Replacements in a minibinder against a Pseudomonas inclusion body protein

The target was an inclusion body protein from Pseudomonas.

Target sequence: MPQDSFDRHLLFILDSETLLANHPTPSVSADSPTATQARHLFIQGGRPEHWQGPDRQPFSFSAQPGDNLHIRCAPIALRGENLFFVHDLQVLDNAILAPAKASTRPGVRLPRPRFDNPLELETEMADDYFWESRLNAHGRTGVDLRFALLKNDGSILGYFSMALELDFQP

Starting binder: MSEEDYYAILDQLFALLKEKDPDSAEAVFIKRQIVFVLGRNARKDYKENPEKFSEEFKEYVKKEVEKFFGNSELYDFVFQ

The two are predicted to dock like this:
């Protein structure tokens, strides 16, 4: 049994302002999302060496079978002017990556810059929402995201889908 | 925000990041904040007034981004 399995933390970062500008009338129905392209998504993952910019697919990662992926999603927004809420993450090839499950950890302490007093960081307490999946084998799999963009008051700006291709190599 | 304010915020965030295990969730949280400061605020300021940022500041950001993010893509997103 391998003793080197790790939790791998991936961060999916959405350029939500550009996405919304490109889709001025997005779907208001979760069952009929507006299809979008991966070019609005940046991924930081696994190792400190990868910011993966627009239009790069497949998104490639160094990971080993048995690793547990923690996938977090955030918009490029300083104080959450838009919320990027992934409500479905479907893995297309479960021989590569197990079905994903959403998880929440309460009470995580996050550093936050103070723009009114830049010499001091503050700490906010927040829930840590992420998608978890185990890597079963090296290889390439599609992943379909379904997500909502919301305003801070909880109102829906639109429902979207995005198809990704992830490639896990040693 | 002034260039000096960006230095103060980024120095603190990069210092925190340096203290964390790069494979930890905490490192991801700090990287998220750096991306927000640079990718939204600094990028907006740069697009409105490219002369707001000295070449020295841009070089500082490039070096720190390359060190902690592994390449210059975030820097390019912000300044190019």
């Amino acid at each position: 049994m391998p003793q080197d399995s790790f939790d791998r933390h991936l961060l999916f970062i959405l350029d939500s302002e550009t996405l919304l500008a490109n889709h001025p009338t997005p779907s208001v129905s979760a069952d009929s999302p507006t299809a979008t392209q991966a070019r609005h998504l940046f991924i930081q993952g696994g190792r400190p060496e990868h910011w993966q910019g627009p239009d790069r697919q497949p998104f490639s990662f160094s990971a080993q079978p048995g690793d547990n992926l923690h996938i977090r999603c955030a918009p490029i927004a300083l104080r959450g002017e838009n919320l990027f809420f992934v409500h479905d993450l479907q893995v297309l090839d479960n021989a590569i990556l197990a079905p994903a499950k959403a998880s929440t950890r309460p009470g995580v302490r996050l550093p936050r810059p103070r723009f009114d007093n830049p010499l001091e960081l503050e700490t906010e307490m927040a829930d840590d929402y992420f998608w978890e999946s185990r890597l079963n084998a090296h290889g390439r799999t599609g992943v379909d995201l379904r997500f909502a963009l919301l305003k801070n008051d909880g109102s829906i700006l639109g429902y979207f889908s995005m198809a990704l291709e992830l490639d896990f190599q040693p | 925000m002034s260039e000096e304010d960006y230095y103060a915020i980024l120095d603190q965030l990069f210092a925190l990041l340096k203290e964390k295990d790069p494979d930890s969730a905490e490192a991801v949280f700090i990287k998220r904040q750096i991306v927000f400061v640079l990718g939204r605020n600094a990028r907006k300021d740069y697009k409105e007034n490219p002369e707001k940022f000295s070449e020295e500041f841009k070089e500082y950001v490039k070096k720190e981004v390359e060190k902690f993010f592994g390449n210059s893509e975030l820097y390019d997103f912000v300044f190019q």

All structures and changes in binding reported here were computed, not measured.

The first candidate, p.Gln33Arg in the binder, was expected to lower affinity for the target sharply. Gln33, in helix 2, had rested against target Pro113, and with arginine no reliable complex could be modelled. Repulsion from the target's nearby Arg112 was a plausible cause.

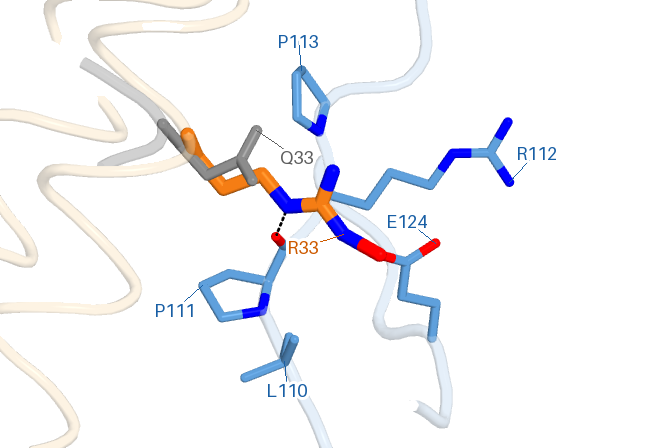
p.Gln33Arg near target Arg112 and Pro113, with the old side chain gray, the new one orange and target residues blue. Each close-up shows one of several predicted models, with close polar atoms joined by dashes; the discussion ignores those that don't recur across predictions.

Together, p.Asp23Leu, p.Asn41Leu and p.Phe69Lys pushed predicted binding far downward. Loop residue Asp23 had grazed target Asp7, His9 and Gly46, Asn41 in helix 2 had lain against target Phe115, and Phe69 in helix 3 against target Gln44. No dependable binding mode remained, and the loss could not be pinned on any one replacement.

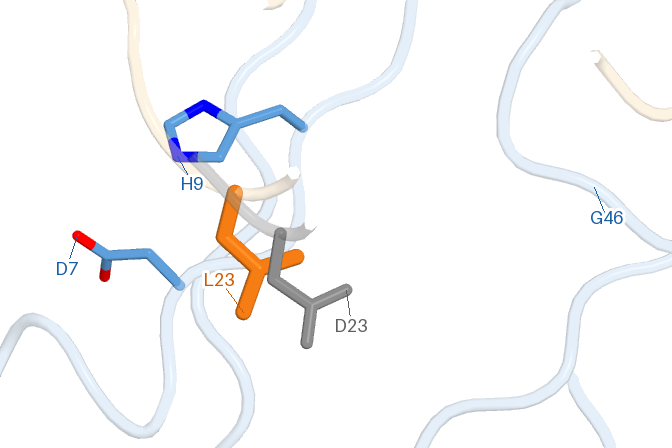
p.Asp23Leu beside target Asp7, His9 and Gly46.

With p.Arg40Leu, modelled binding got worse. In helix 2, leucine kept the arginine's contacts with target Ile76 and Ala77, but helix 1 lost some of its hold on target Pro118, Leu119 and Leu121. Arginine's length or charge may have helped seat the binder.

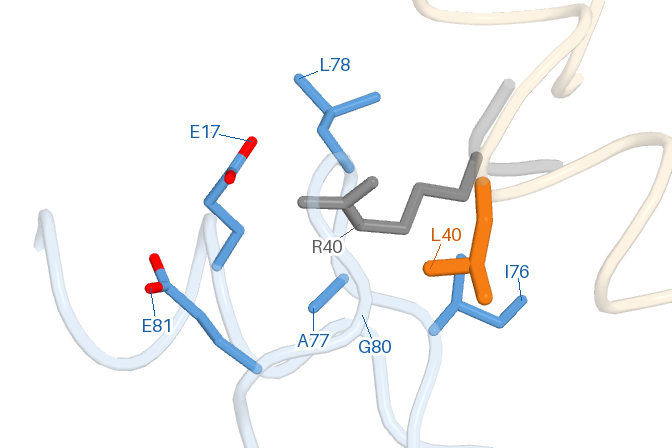
p.Arg40Leu near target Ile76, Ala77 and Glu81.

The combination of p.Asp5Tyr, p.Gln33Glu and p.Phe69Ser was expected to leave binding about as it was. In helix 1, Tyr5 added target Phe115 to the existing Pro118 contact. Glu33 stayed against target Pro113 and formed a salt bridge with Arg112, while the small Ser69 only brushed target Gln44. Gains and losses may have cancelled, and none of these replacements was kept.

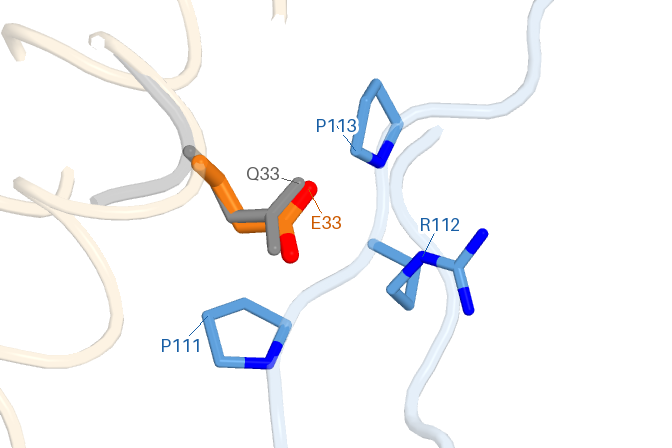
p.Gln33Glu beside target Pro111, Arg112 and Pro113.

The replacement p.Asp5Asn left the design a roughly equal binder in the prediction. Asparagine met target Pro118 as aspartate had, suggesting that the charge mattered little here. The starting design remained the running best.

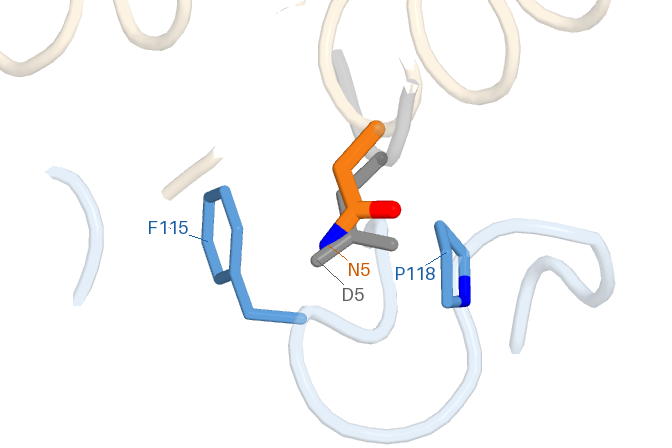
p.Asp5Asn near target Phe115 and Pro118.

As a result of p.Gln12Thr, computed affinity fell steeply. From helix 1, Gln12 had hydrogen-bonded to the target backbone at Pro118 and Leu121 and nestled against Leu119 and Leu121. Threonine gave no trustworthy complex, probably because it was polar but too short to reach that loop.

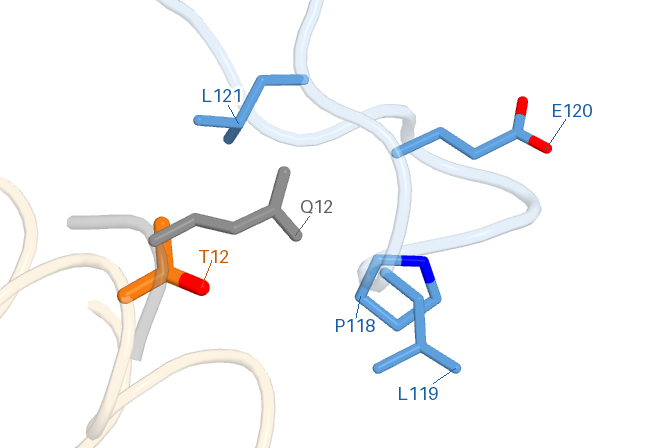
p.Gln12Thr beside target residues Pro118 to Leu121.

A candidate with p.Leu16Ile, p.Val28Asn and p.Asn41His was expected to have lower affinity. Ile16 in helix 1 largely withdrew from target Leu121, while His41 kept the contact with target Phe115. In helix 2, Val28 had covered target His9 and Leu11; asparagine gained a hydrogen bond to the His9 backbone but let go of Leu11. The lost hydrophobic contact may have outweighed the new bond.

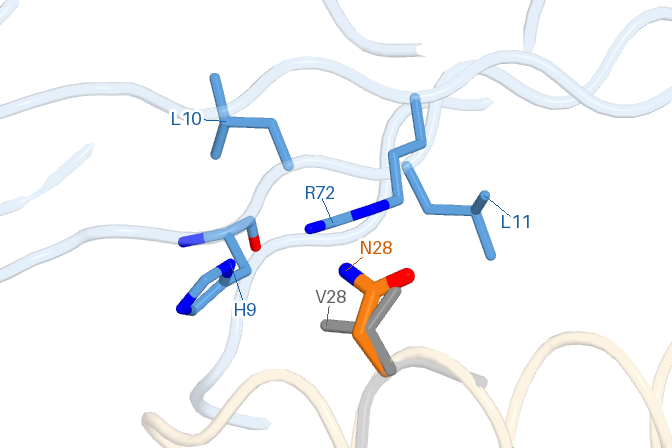
p.Val28Asn near target His9, Leu11 and Arg72.

Basically, p.Gln12Val pushed predicted binding far downward. Valine lacked both the reach of Gln12 and its amide for bonding to the target backbone, and no credible complex emerged. The similar result with threonine suggested that short, branched side chains did not suit this position.

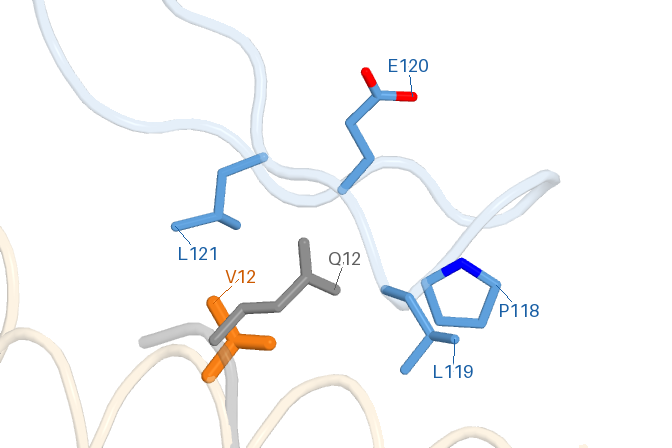
p.Gln12Val beside target residues Pro118 to Leu121.

When it came to p.Gln12His, p.Ala25Leu and p.Asn71Leu, modelled binding got worse. His12 still met target Leu121 but made neither of glutamine's backbone hydrogen bonds. Leu25 in helix 2 touched target His9, as alanine had. In the loop before helix 4, Leu71 gave up asparagine's hydrogen bond to the backbone of target Trp51. Either loss of hydrogen bonding could have contributed.

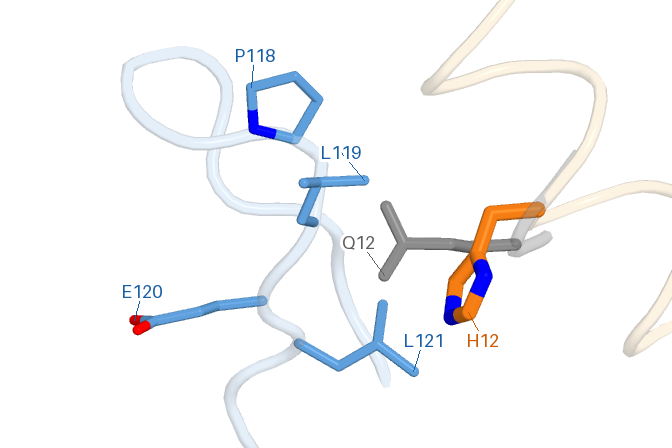
p.Gln12His beside target residues Pro118 to Leu121.

Combining p.Gln33Arg, p.Phe68Trp and p.Phe69Tyr was expected to weaken binding greatly. In helix 3, Phe68 had skimmed target Pro48 and Phe69 had leaned on target Gln44, but the new complex could not be placed reliably. Arg33 alone had done the same, so little could be learned about the larger aromatics.

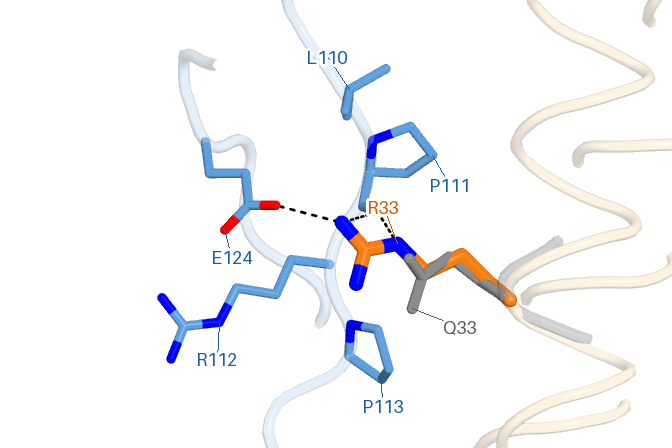
p.Gln33Arg near target Arg112, Pro113 and Glu124.

The set p.Val28Phe, p.Asn41Lys and p.Phe77His left the design a much weaker predicted binder, with no convincing docked structure. Phenylalanine may have crowded target His9 and Leu11, and lysine put a charge where Asn41 had met target Phe115. In helix 4, histidine replaced a hydrophobic ring that had lain against target Phe42 and Ile76. These effects could not be separated.

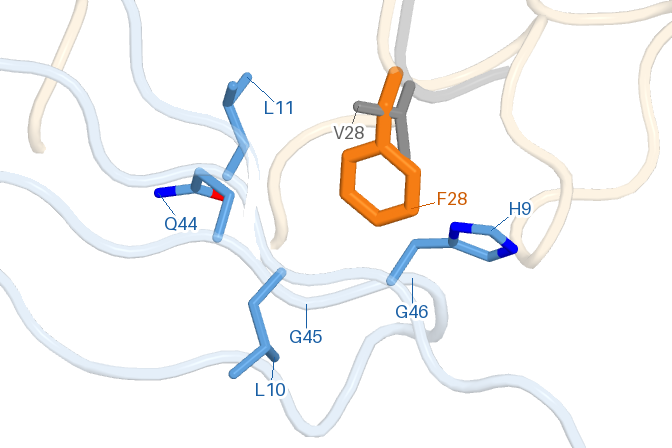
p.Val28Phe near target His9, Leu11 and Gln44.

As a result of p.Ser24Tyr, computed affinity decreased sharply. Ser24, in the loop before helix 2, had only grazed target His9, yet tyrosine left no reliable complex. So light a contact did not explain the loss, though the loop may have lacked room for a ring.

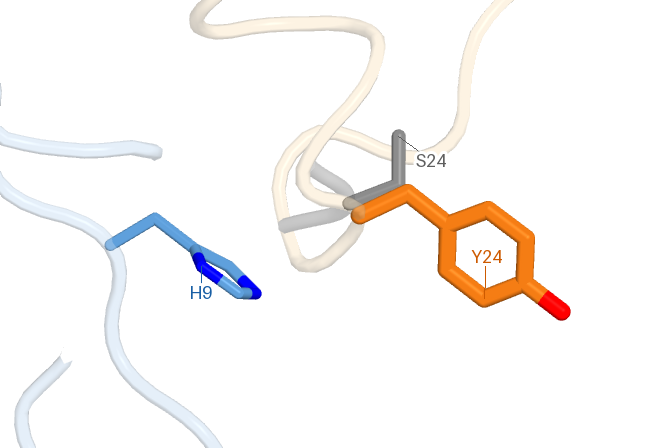
p.Ser24Tyr beside target His9.

In helix 1 of the binder, p.Leu13Ile was expected to lower affinity. Leucine had sat against target Leu121, whereas isoleucine met Pro113 instead, and binder Leu16 also lost Leu121. Moving the branch closer to the backbone apparently disturbed the fit around that target leucine.

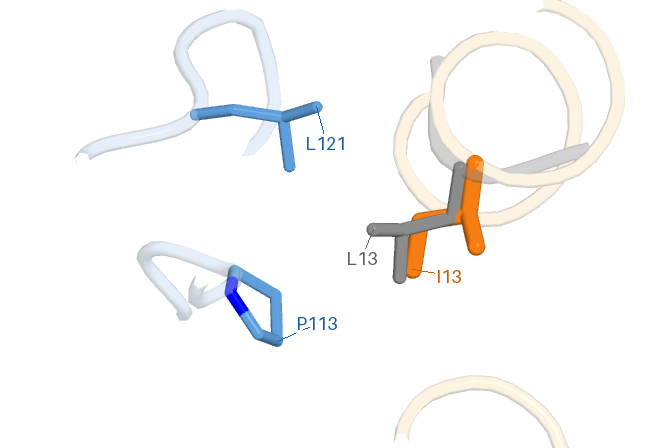
p.Leu13Ile near target Pro113 and Leu121.

The replacement p.Val37Ile pushed predicted binding downward. Val37 in helix 2 had rested on target Phe115, but isoleucine held no lasting contact with the target. The extra carbon seemed to spoil the fit rather than add buried surface.

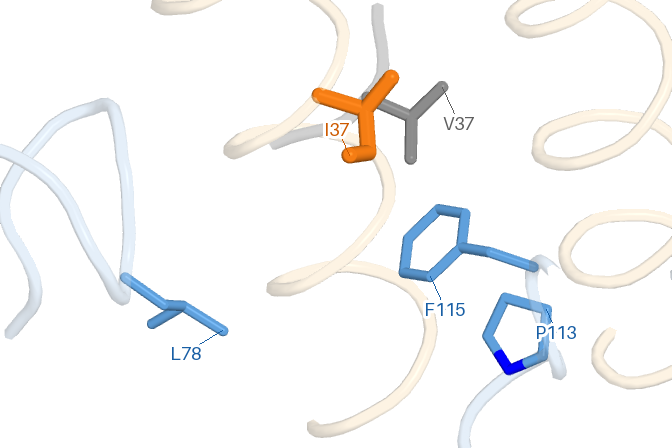
p.Val37Ile near target Leu78, Pro113 and Phe115.

With p.Ala27Glu, modelled binding got better. Ala27 in helix 2 had made no stable target contact, and glutamate lay near the like-charged target Glu49, so the local contacts did not explain the gain. Elsewhere, binder Phe69 formed a backbone-to-backbone hydrogen bond with target Trp51, possibly through a small shift in seating. This candidate became the running best.

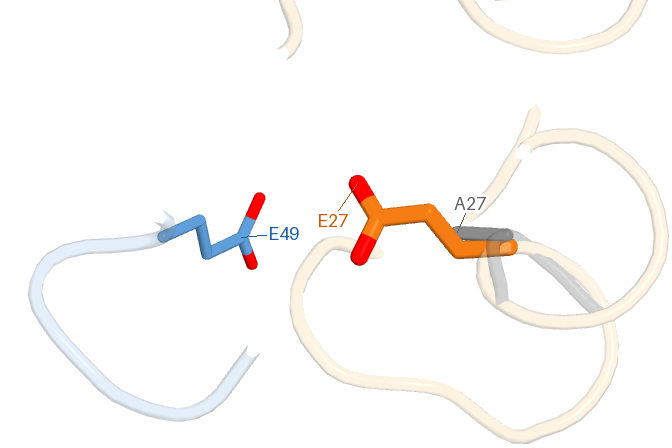
p.Ala27Glu beside target Glu49.

Added to that design, p.Asp5Ser, p.Leu16Val and p.Asn71Leu were expected to weaken binding greatly. Ser5 slipped almost clear of target Pro118, while Val16 still reached target Leu121. Leu71 traded its hydrogen bond to target Trp51 for nonpolar contact, and binder Val35 lost its contact and Phe69 its backbone bond with that same tryptophan. Loosening around Trp51 was a plausible cause, though Leu71 was never tested alone.

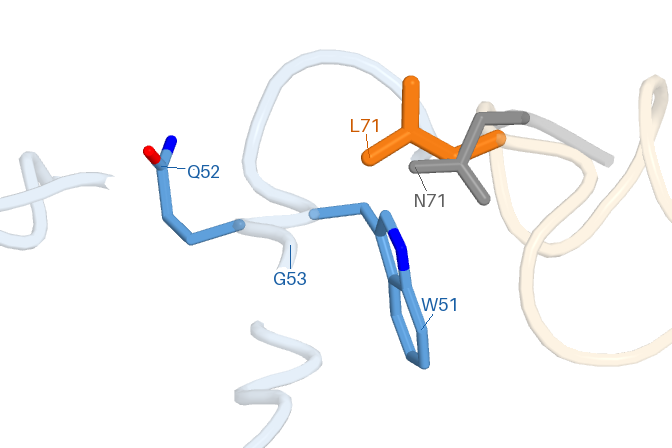
p.Asn71Leu near target Trp51, Gln52 and Gly53, with the old binder laid onto the new pose.

Together, p.Ile9Met, p.Val28Ile and p.Phe77Tyr left the design a stronger predicted binder. Met9 in helix 1 kept the contacts with target Pro113, Phe115 and Pro118, and Ile28 those with target His9 and Leu11. Where Phe77 in the running best met only target Phe42, tyrosine also reached Ile76 and hydrogen-bonded to Asp15. Adding a polar bond while preserving hydrophobic packing probably helped, though no replacement could be credited alone. All three were carried forward.

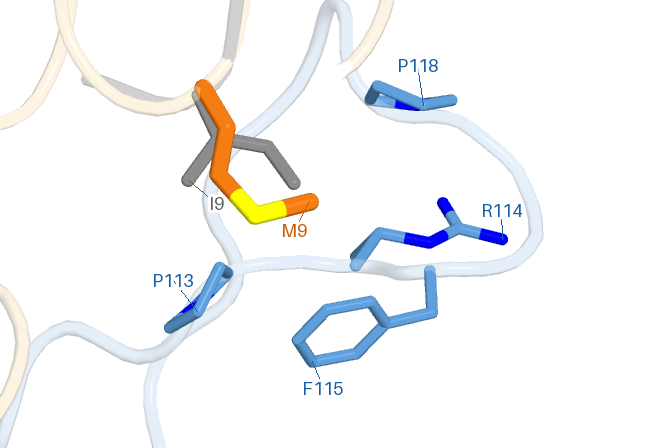
p.Ile9Met near target Pro113, Phe115 and Pro118.

As a result of p.Phe36Glu, computed affinity increased, and the replacement was kept. Phe36 in helix 2 had lain against target Ala74, Ile76 and Leu78, whereas glutamate only brushed Ala77 and Arg79. Lost packing did not explain a gain. Removing the ring may have let neighbours settle closer, as binder Arg40 now formed a salt bridge with target Glu81.

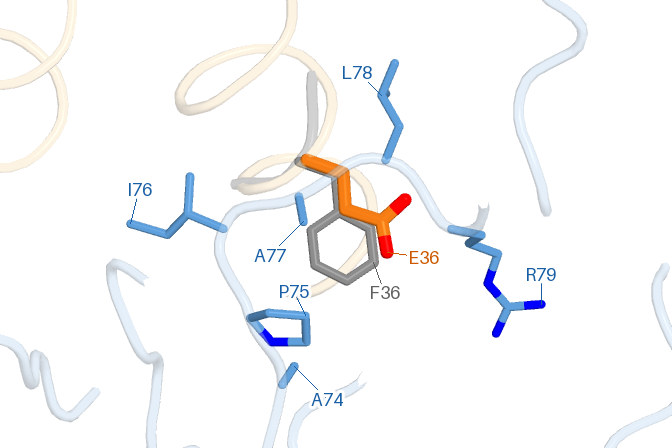
p.Phe36Glu beside target residues Ala74 to Arg79.

The best design overall carried p.Ile9Met, p.Ala27Glu, p.Val28Ile, p.Phe36Glu and p.Phe77Tyr. It was predicted to bind far better than the start, with a confidently modelled interface.

Final binder: MSEEDYYAMLDQLFALLKEKDPDSAEEIFIKRQIVEVLGRNARKDYKENPEKFSEEFKEYVKKEVEKFFGNSELYDYVFQ

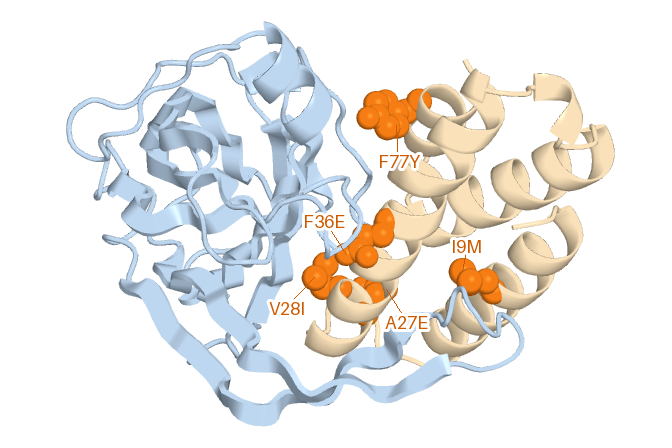
The final complex, with the target pale blue, the binder pale orange and side chains that differ from the start as orange spheres.

For this target, the predictions favored a binder that held the loop from Pro113 to Leu121 with Gln12 for backbone hydrogen bonds and hydrophobic Met9, Leu13 and Val37 for packing. Binder Arg40 was preferred to leucine beside target Ile76 and Glu81. Helix 2 also laid Phe29 against target Val108 and Leu110, although that position was never varied. Support from combined replacements pointed to a medium aliphatic residue at binder position 28 for target His9 and Leu11, Asn71 for the target Trp51 backbone, and Tyr77 for target Phe42 and Asp15. Glutamate was favored at binder positions 27 and 36, for less clear reasons, and position 5 tolerated asparagine.

The predictions argued against short, branched residues at binder position 12, arginine at 33 near target Arg112, a bulky ring at 24, and even the conservative move to isoleucine at 13 or 37.